# An antibody Fv against an Aliivibrio acyl-CoA synthetase, mutation by mutation

The starting design was an antibody Fv that sat across two acidic patches on an acyl-CoA synthetase from Aliivibrio, whose sequence here may be just one domain. All structures were modeled rather than measured, so every effect on binding is a prediction.

Target sequence: MKKNILTLLISASIFVGLPAQAHYATKLEHAKVQGTSYESKDDAYKYGLTKIQELQTLSSYQLNKKLSNNIFDKADSSSLKLTNSYVTVKEFTNAEGDLLYKPTVNISYTFKYRNN

Starting Fv: VH: QVQLTESGPGLVAPSQSLSITCTVSGFSLTDFSVHWVRQPPGKGLEWLVVIKANDRKRYNSALKSRLSISKDNSKSQVFLKMNSLQTDDTAMYYCARRRSMDYWGQGTTLTVSS VL: DIELTQSPATLSVTPGDSVSLSCRASQSVDAYLHWYQQKSHESPRLLIKYVIIHASGIPSRFSGSGSGTDFTLSINSVETEDFGMYFCQQSEDFPYTFGGGTKLEIK

In silico complex, binder last:
Amino acid sequence: MKKNILTLLISASIFVGLPAQAHYATKLEHAKVQGTSYESKDDAYKYGLTKIQELQTLSSYQLNKKLSNNIFDKADSSSLKLTNSYVTVKEFTNAEGDLLYKPTVNISYTFKYRNN
Amino acid sequence: QVQLTESGPGLVAPSQSLSITCTVSGFSLTDFSVHWVRQPPGKGLEWLVVIKANDRKRYNSALKSRLSISKDNSKSQVFLKMNSLQTDDTAMYYCARRRSMDYWGQGTTLTVSS
Amino acid sequence: DIELTQSPATLSVTPGDSVSLSCRASQSVDAYLHWYQQKSHESPRLLIKYVIIHASGIPSRFSGSGSGTDFTLSINSVETEDFGMYFCQQSEDFPYTFGGGTKLEIK
């Protein structure tokens, strides 16, 4: 009598019909982009601002290629977004005694990854 | 407000010496470098020399034996001297401020002819 | 000496066209690359410094890009006052050098 086999098939379909729940966590990462040395602090900050504006135009995929180098196998590359960006400027002299300014764009970004 | 003005003799005979003055206003020679650049008629630009705010000097090596540069910070003047002039030194001579040459003078024409 | 090669030698365009001017260095100049405009009987005028930074008063239709050995000056929607000579210049190493220029002329 197939009623018990049908009941077992109904029970098996209950176990098969539910997909595994994916667990995502958020990872915070940092990157730095250095500019060349400039003759003025204003030019160094202008470089930094221009670079931040360029990054803000990029898709999550483009940002992932540029910032993370696809290091994490479980990362969702479409989830990558910038969270904080700011410019620092290092004042220094070279061997010729020129006063110079080197900008660094400091970038924080997040992405999601599967942690199950 | 930033201005540079070149002045020089205009016409010079071959083998003579040139003296050109760049008079600046709107900035201090103790804060910014000044460069000399020349342009032969109908041709491109050739960098000659820089005098830096700290008095260090760098010369185009092709011309170094004939060039000297000095300045008087109190008079806001930079002086270019070039010896042993030849006809191919005929050009417009400019002074310009900073490594990125953000301001240029109007230029002064030097003609080297007998 | 670092040689800068500009191409093309001449660009003939109609006002409203967008153009790109090339400057190629014989060795890396990092970001020490500057662009100048020179109109007939005038001094050179700084447009773009350090590859990307506008000089004071330069319209946004001018932009610079590139790094190392390959650089581009772009003019979006050329205006009649833009016709003239364009030079690139490197300040990475002495002697500083200029490119041979690109003439932008009306078609």

Numbering runs sequentially along each chain, not by an antibody scheme. H: and L: mark the binder's heavy and light chains, and unprefixed residues belong to the target.

CDR-H2 faced one patch, where H:Lys52 formed salt bridges with Glu96 and Asp98, H:Arg58 paired with Glu96, and H:Asn54 and H:Arg56 hydrogen-bonded to the nearby target backbone. At the other, H:Arg98, H:Arg99 and H:Ser100 of CDR-H3 gathered around Glu39. The light chain covered the neighboring loop and helix, with L:Tyr32 on Thr36 and Ser37, L:Tyr50 on Tyr38 and Glu39, L:Lys49 and L:Ile53 at Asp43, and L:Ile52 on Thr50.

## From Thr36 to Asp43, and across to Asp98

The first candidate combined H:Ser100 to Arg with L:Asp30 to Asn, and predicted binding was far weaker than for the starting design. H:Ser100 had made a backbone hydrogen bond to Glu39, while L:Asp30 only grazed Thr36. The variant could not be placed reliably on the target. Arginine may have been too bulky despite its suitable charge, but the pairing left the blame unassigned.

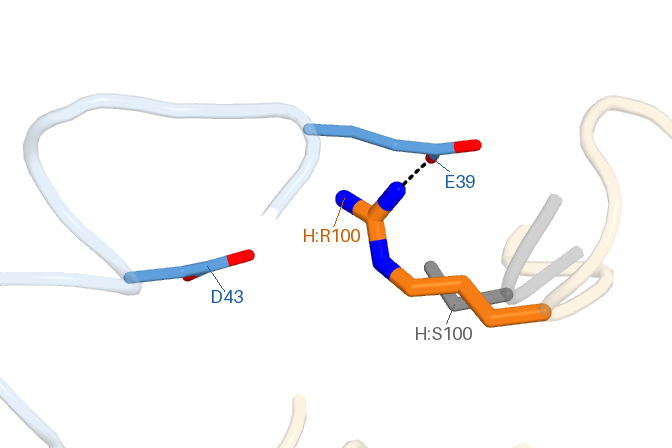
H:Ser100 to Arg near Glu39 and Asp43, with the old side chain gray, the new one orange and target residues blue. These views use one predicted model apiece and draw its polar contacts as dashes; the text goes by what most predictions agree on, which may be fewer bonds.

Grafting L:Tyr32 to Asn onto the starting design improved its modeled grip. The tyrosine had packed on Thr36 and hydrogen-bonded to both Thr36 and the Ser37 backbone. Asparagine only brushed them, but H:Arg99 picked up a bond to that Ser37 backbone, so removing the ring may have let CDR-H3 engage the loop better. This candidate became the current lead.

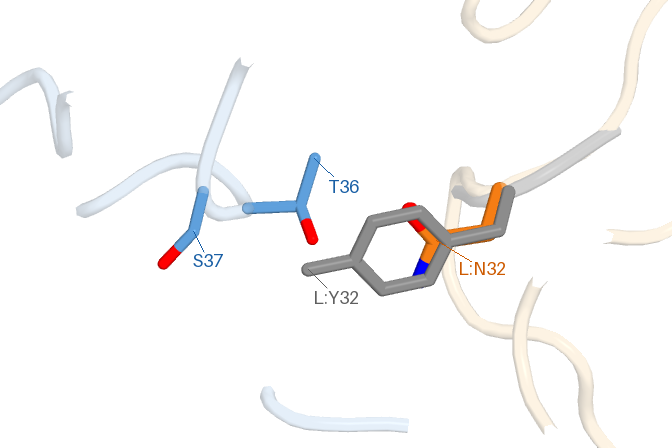
L:Tyr32 to Asn beside Thr36 and Ser37.

Given L:Lys49 to Thr, predicted binding dropped below the current lead's. This framework lysine had packed against Asp43 and formed a salt bridge with it, whereas the short, neutral threonine hardly reached it. H:Arg98 gained a salt bridge to Asp43, apparently without making up the loss.

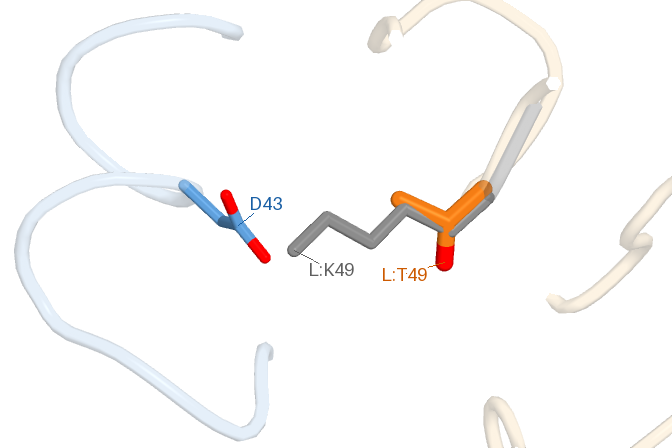
L:Lys49 to Thr next to Asp43.

Once H:Asp31 to Ile and H:Lys52 to Tyr were made, the modeled interaction was undermined. Neither residue at H:31 held a steady contact. H:Tyr52 still packed on Glu96 and Asp98 but lacked both of the lysine's salt bridges, while L:Ala31 gained packing on Tyr47. The lost charge was the likelier cause, though it was not tested alone.

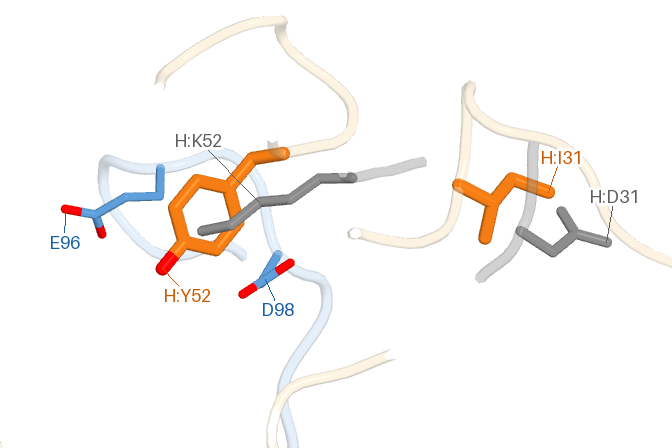
H:Lys52 to Tyr and H:Asp31 to Ile, shown with Glu96 and Asp98.

Binding after H:Ser100 to Tyr was predicted to be much weaker. In the current lead, serine bonded to Glu39 through both its backbone and its hydroxyl, and with tyrosine no dependable binding arrangement emerged. Together with the arginine candidate, this suggested little room for a large side chain.

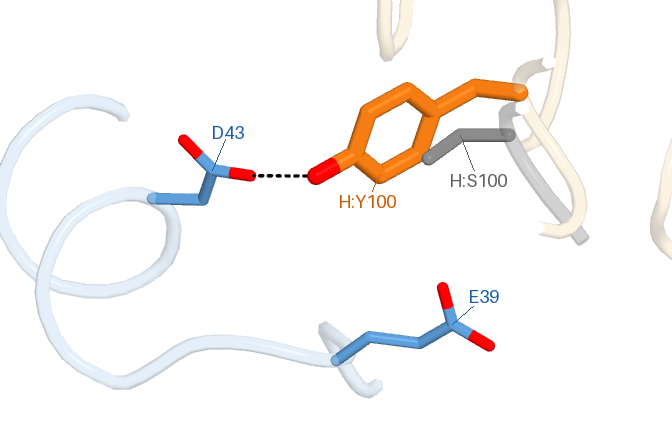
H:Ser100 to Tyr near Glu39 and Asp43.

Putting L:Ile53 to Gly into the current lead sharply loosened its predicted grip. Isoleucine had rested against Tyr38, Asp43 and Lys46, and without it the Fv's placement became uncertain. Glycine removes that packing surface and makes the backbone more flexible, and either effect could have mattered.

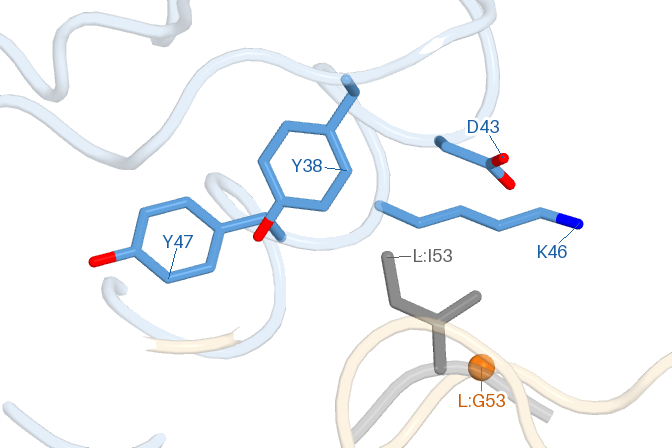
L:Ile53 to Gly among Tyr38, Asp43, Lys46 and Tyr47.

## The heavy-chain loops and the light-chain surface

With H:Ser33 to Asn and H:Asn54 to Ser together, computed binding rose. H:Ser33 had made no lasting contact, but the longer asparagine hydrogen-bonded to Asp98. H:Ser54 gave up the bond to the Glu96 backbone and only skimmed Glu96 and Gly97, while H:Lys52 added packing on Glu96. The pair may have seated the heavy chain better, though neither mutation could be credited separately. Both were carried into the current lead.

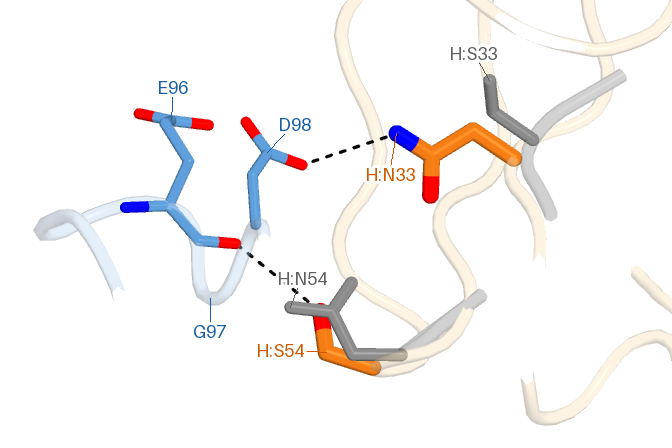
H:Asn54 to Ser and H:Ser33 to Asn by Glu96, Gly97 and Asp98.

Once L:Ile53 to Val was made, the predicted interaction was badly undermined. Valine is only one carbon smaller, yet packing on Tyr38 and Asp43 gave way to faint contact with Tyr38 and Lys46. L:Ile52 gained packing on Tyr47, but H:Lys52 lost its packing on Glu96 and L:Asn32 lost a hydrogen bond it had by then formed to Thr36. Those distant changes suggested that the whole Fv had shifted.

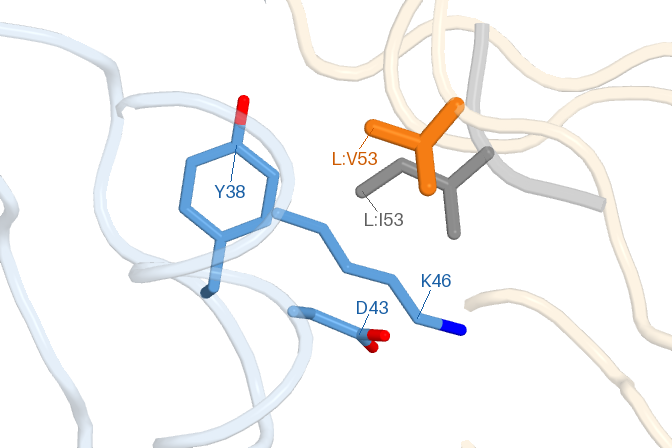
L:Ile53 to Val against Tyr38, Asp43 and Lys46.

Modeled binding after L:Ile53 to Arg was far weaker too. The packing on Tyr38 and Asp43 was replaced by no trustworthy arrangement at all, even with acidic residues nearby for arginine to pair with. Since smaller and larger replacements had all fared badly, the site seemed to need isoleucine's particular hydrophobic shape.

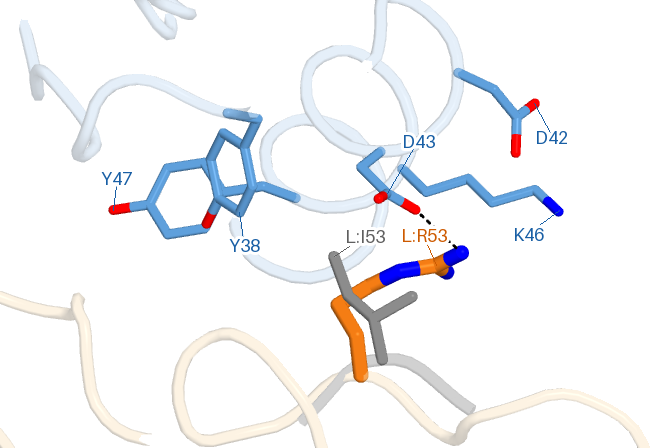
L:Ile53 to Arg amid Tyr38, Asp42, Asp43, Lys46 and Tyr47.

Adding H:Arg58 to Ser and L:Asn32 to Pro greatly loosened the expected grip. The original residues had supplied a salt bridge to Glu96 and a hydrogen bond to Thr36, respectively, and the variant had no convincing position on the target. Serine carries no charge, and proline cannot donate a hydrogen bond and restricts the backbone, so either could have been responsible.

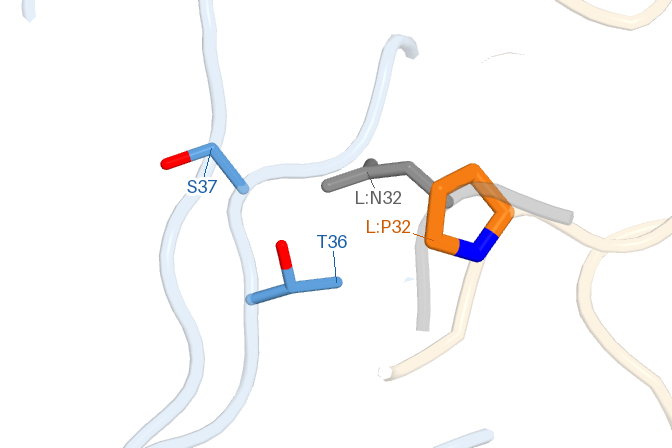
L:Asn32 to Pro beside Thr36 and Ser37.

Given H:Lys52 to Leu and L:Tyr50 to Phe, predicted binding fell steeply. The contacts could not be modeled reliably, but the chemistry offered an explanation. Leucine cannot form the lysine's salt bridges to Glu96 and Asp98, and phenylalanine lacks the hydroxyl that bonded to Glu39. The candidate thus removed polar partners from both acidic patches at once.

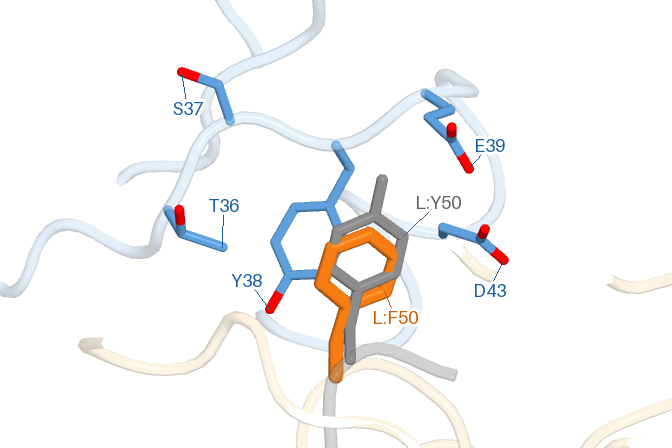
L:Tyr50 to Phe with Thr36, Ser37, Tyr38, Glu39 and Asp43.

## Around Asp98, Glu96 and Thr50

Once H:Asn33 to Ile was made, the modeled interaction was preserved at about the current lead's level. The hydrogen bond to Asp98 vanished, but H:Arg99 traded its Ser37 backbone bond for a salt bridge to Asp98 and packing on Leu100. L:Ile52 also gained packing on Tyr47, while L:Ala31 lost it on Thr36. These exchanges seemed to balance out, and the asparagine stayed.

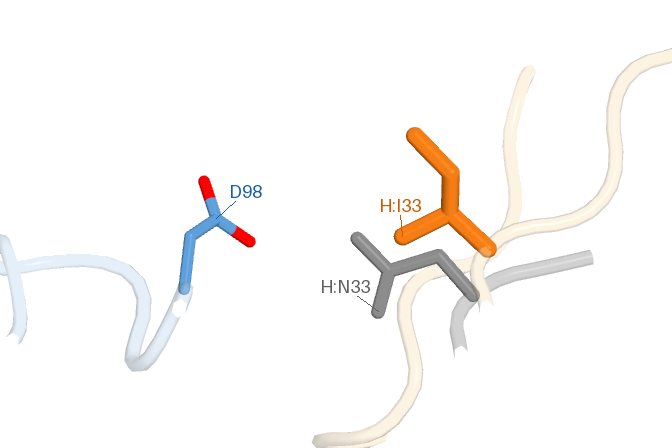
H:Asn33 to Ile near Asp98.

Binding after L:Tyr50 to Leu and L:Ile52 to Asp was computed to be far weaker, and the complex could not be modeled with confidence. Leucine lacked both the ring that lay on Tyr38 and Glu39 and the hydroxyl that bonded to Glu39. Aspartate put a negative charge where isoleucine had packed on Thr50, facing an already acidic target. Either might have done the damage.

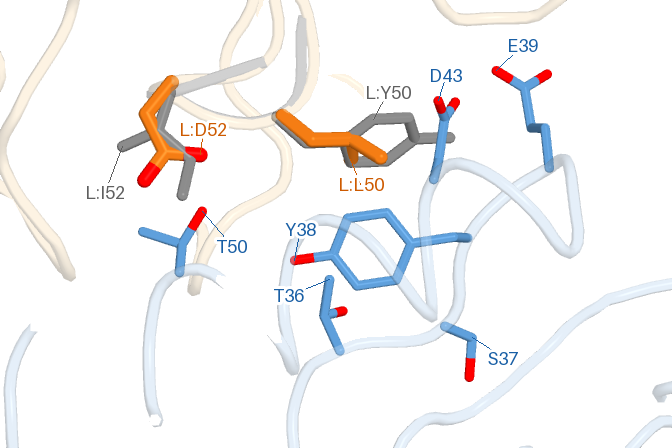
L:Tyr50 to Leu and L:Ile52 to Asp, overlaid on the earlier design's pose, with Thr36 to Glu39, Asp43 and Thr50.

Grafting H:Arg56 to Lys onto the current lead left its predicted grip essentially unchanged. Both long, basic side chains packed on Glu96 without a salt bridge, so arginine's guanidinium group seemed to offer nothing special. L:Ala31 lost its packing on Thr36, and the mutation was not kept.

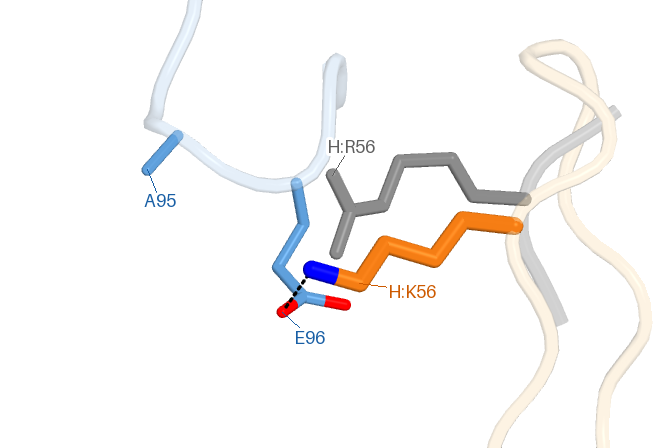
H:Arg56 to Lys alongside Ala95 and Glu96.

With L:Ile52 to Leu, expected binding stayed about level. Leucine packed on Thr50 as isoleucine had, suggesting that this spot accepted a similarly sized hydrophobic group regardless of branching. The current lead retained isoleucine.

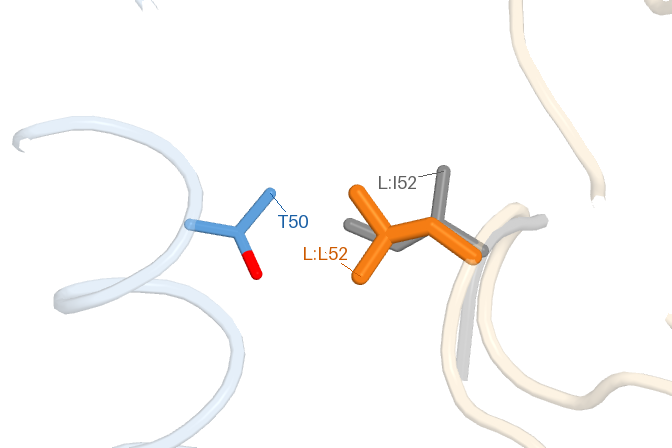
L:Ile52 to Leu against Thr50.

Once H:Arg56 to Tyr was made, the predicted interaction was strengthened. Tyrosine packed on Glu96 like arginine, and L:Ala31 again lost its Thr36 packing, so the contacts did not explain the gain. A flat, rigid ring may have covered Glu96 better than either flexible basic side chain. This candidate became the current lead.

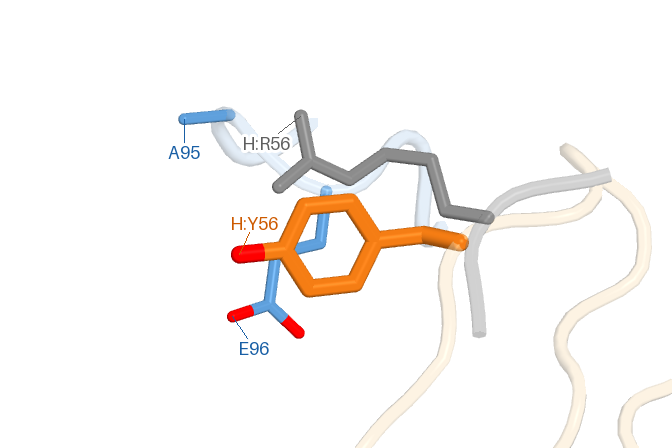
H:Arg56 to Tyr alongside Ala95 and Glu96.

## The residues surrounding Glu39

Modeled binding after L:Tyr50 to Ala was much weaker. Alanine still packed on Tyr38 but lost both the packing and the hydrogen bond to Glu39. The earlier phenylalanine and leucine variants, each with a second mutation, had also lacked the hydroxyl, which pointed to the Glu39 contact as important.

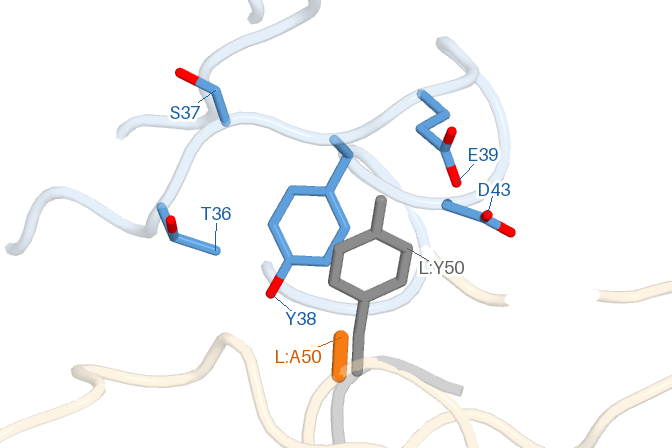
L:Tyr50 to Ala with Thr36, Ser37, Tyr38, Glu39 and Asp43.

Introducing H:Arg99 to Phe left the predicted grip about the same. Phenylalanine kept the backbone bond and packing to Glu39 and added packing on Asp98, while the bonds from H:Arg99 to Ser37 and from H:Asn33 to Asp98 disappeared. The extra packing may have offset those losses. The mutation was not carried forward.

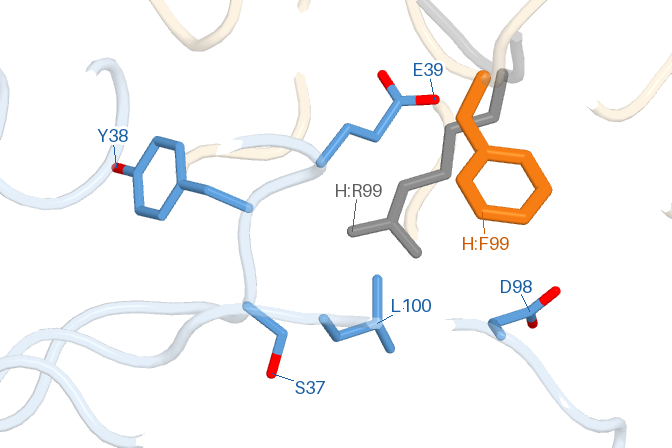
H:Arg99 to Phe among Ser37, Tyr38, Glu39, Asp98 and Leu100.

## What the predictions favored on this target

The best design overall carried L:Tyr32 to Asn, H:Ser33 to Asn, H:Asn54 to Ser and H:Arg56 to Tyr. It was predicted to bind far better than the start, with moderate confidence in its interface. In that model, H:Ser54 bonded to the Glu96 backbone, and L:Asn32 both packed on and bonded to Thr36.

Final Fv: VH: QVQLTESGPGLVAPSQSLSITCTVSGFSLTDFNVHWVRQPPGKGLEWLVVIKASDYKRYNSALKSRLSISKDNSKSQVFLKMNSLQTDDTAMYYCARRRSMDYWGQGTTLTVSS VL: DIELTQSPATLSVTPGDSVSLSCRASQSVDANLHWYQQKSHESPRLLIKYVIIHASGIPSRFSGSGSGTDFTLSINSVETEDFGMYFCQQSEDFPYTFGGGTKLEIK

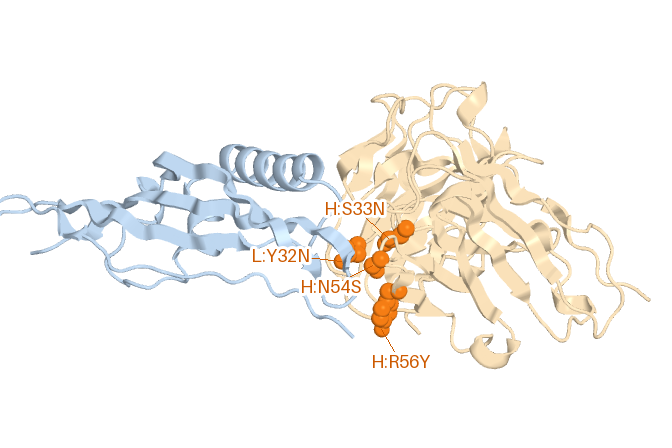
The whole final complex, with the target pale blue, the binder pale orange and side chains that differ from the start as orange spheres.

The predictions favored a closely fitted center, with L:Ile53 against Tyr38 and the helix, and the hydroxyls of L:Tyr50 and a small H:Ser100 on Glu39. They also favored positive charge where it formed salt bridges: L:Lys49 with Asp43 and, on evidence from paired mutations only, H:Lys52 and H:Arg58 with the Glu96 and Asp98 patch.

Elsewhere, asparagine was preferred to tyrosine at L:32, and an aromatic ring to a basic side chain at H:56. H:Asn33 and H:Ser54 helped as a pair, although H:33 also accepted isoleucine. L:52 took either isoleucine or leucine, and H:99 either arginine or phenylalanine.

The changes to avoid, by these predictions, were bulk at H:100, even a conservative trim at L:53, loss of the tyrosine at L:50 and removal of salt-bridging charges. Simply adding arginine near this acidic surface gave no predicted benefit in either place it was tried.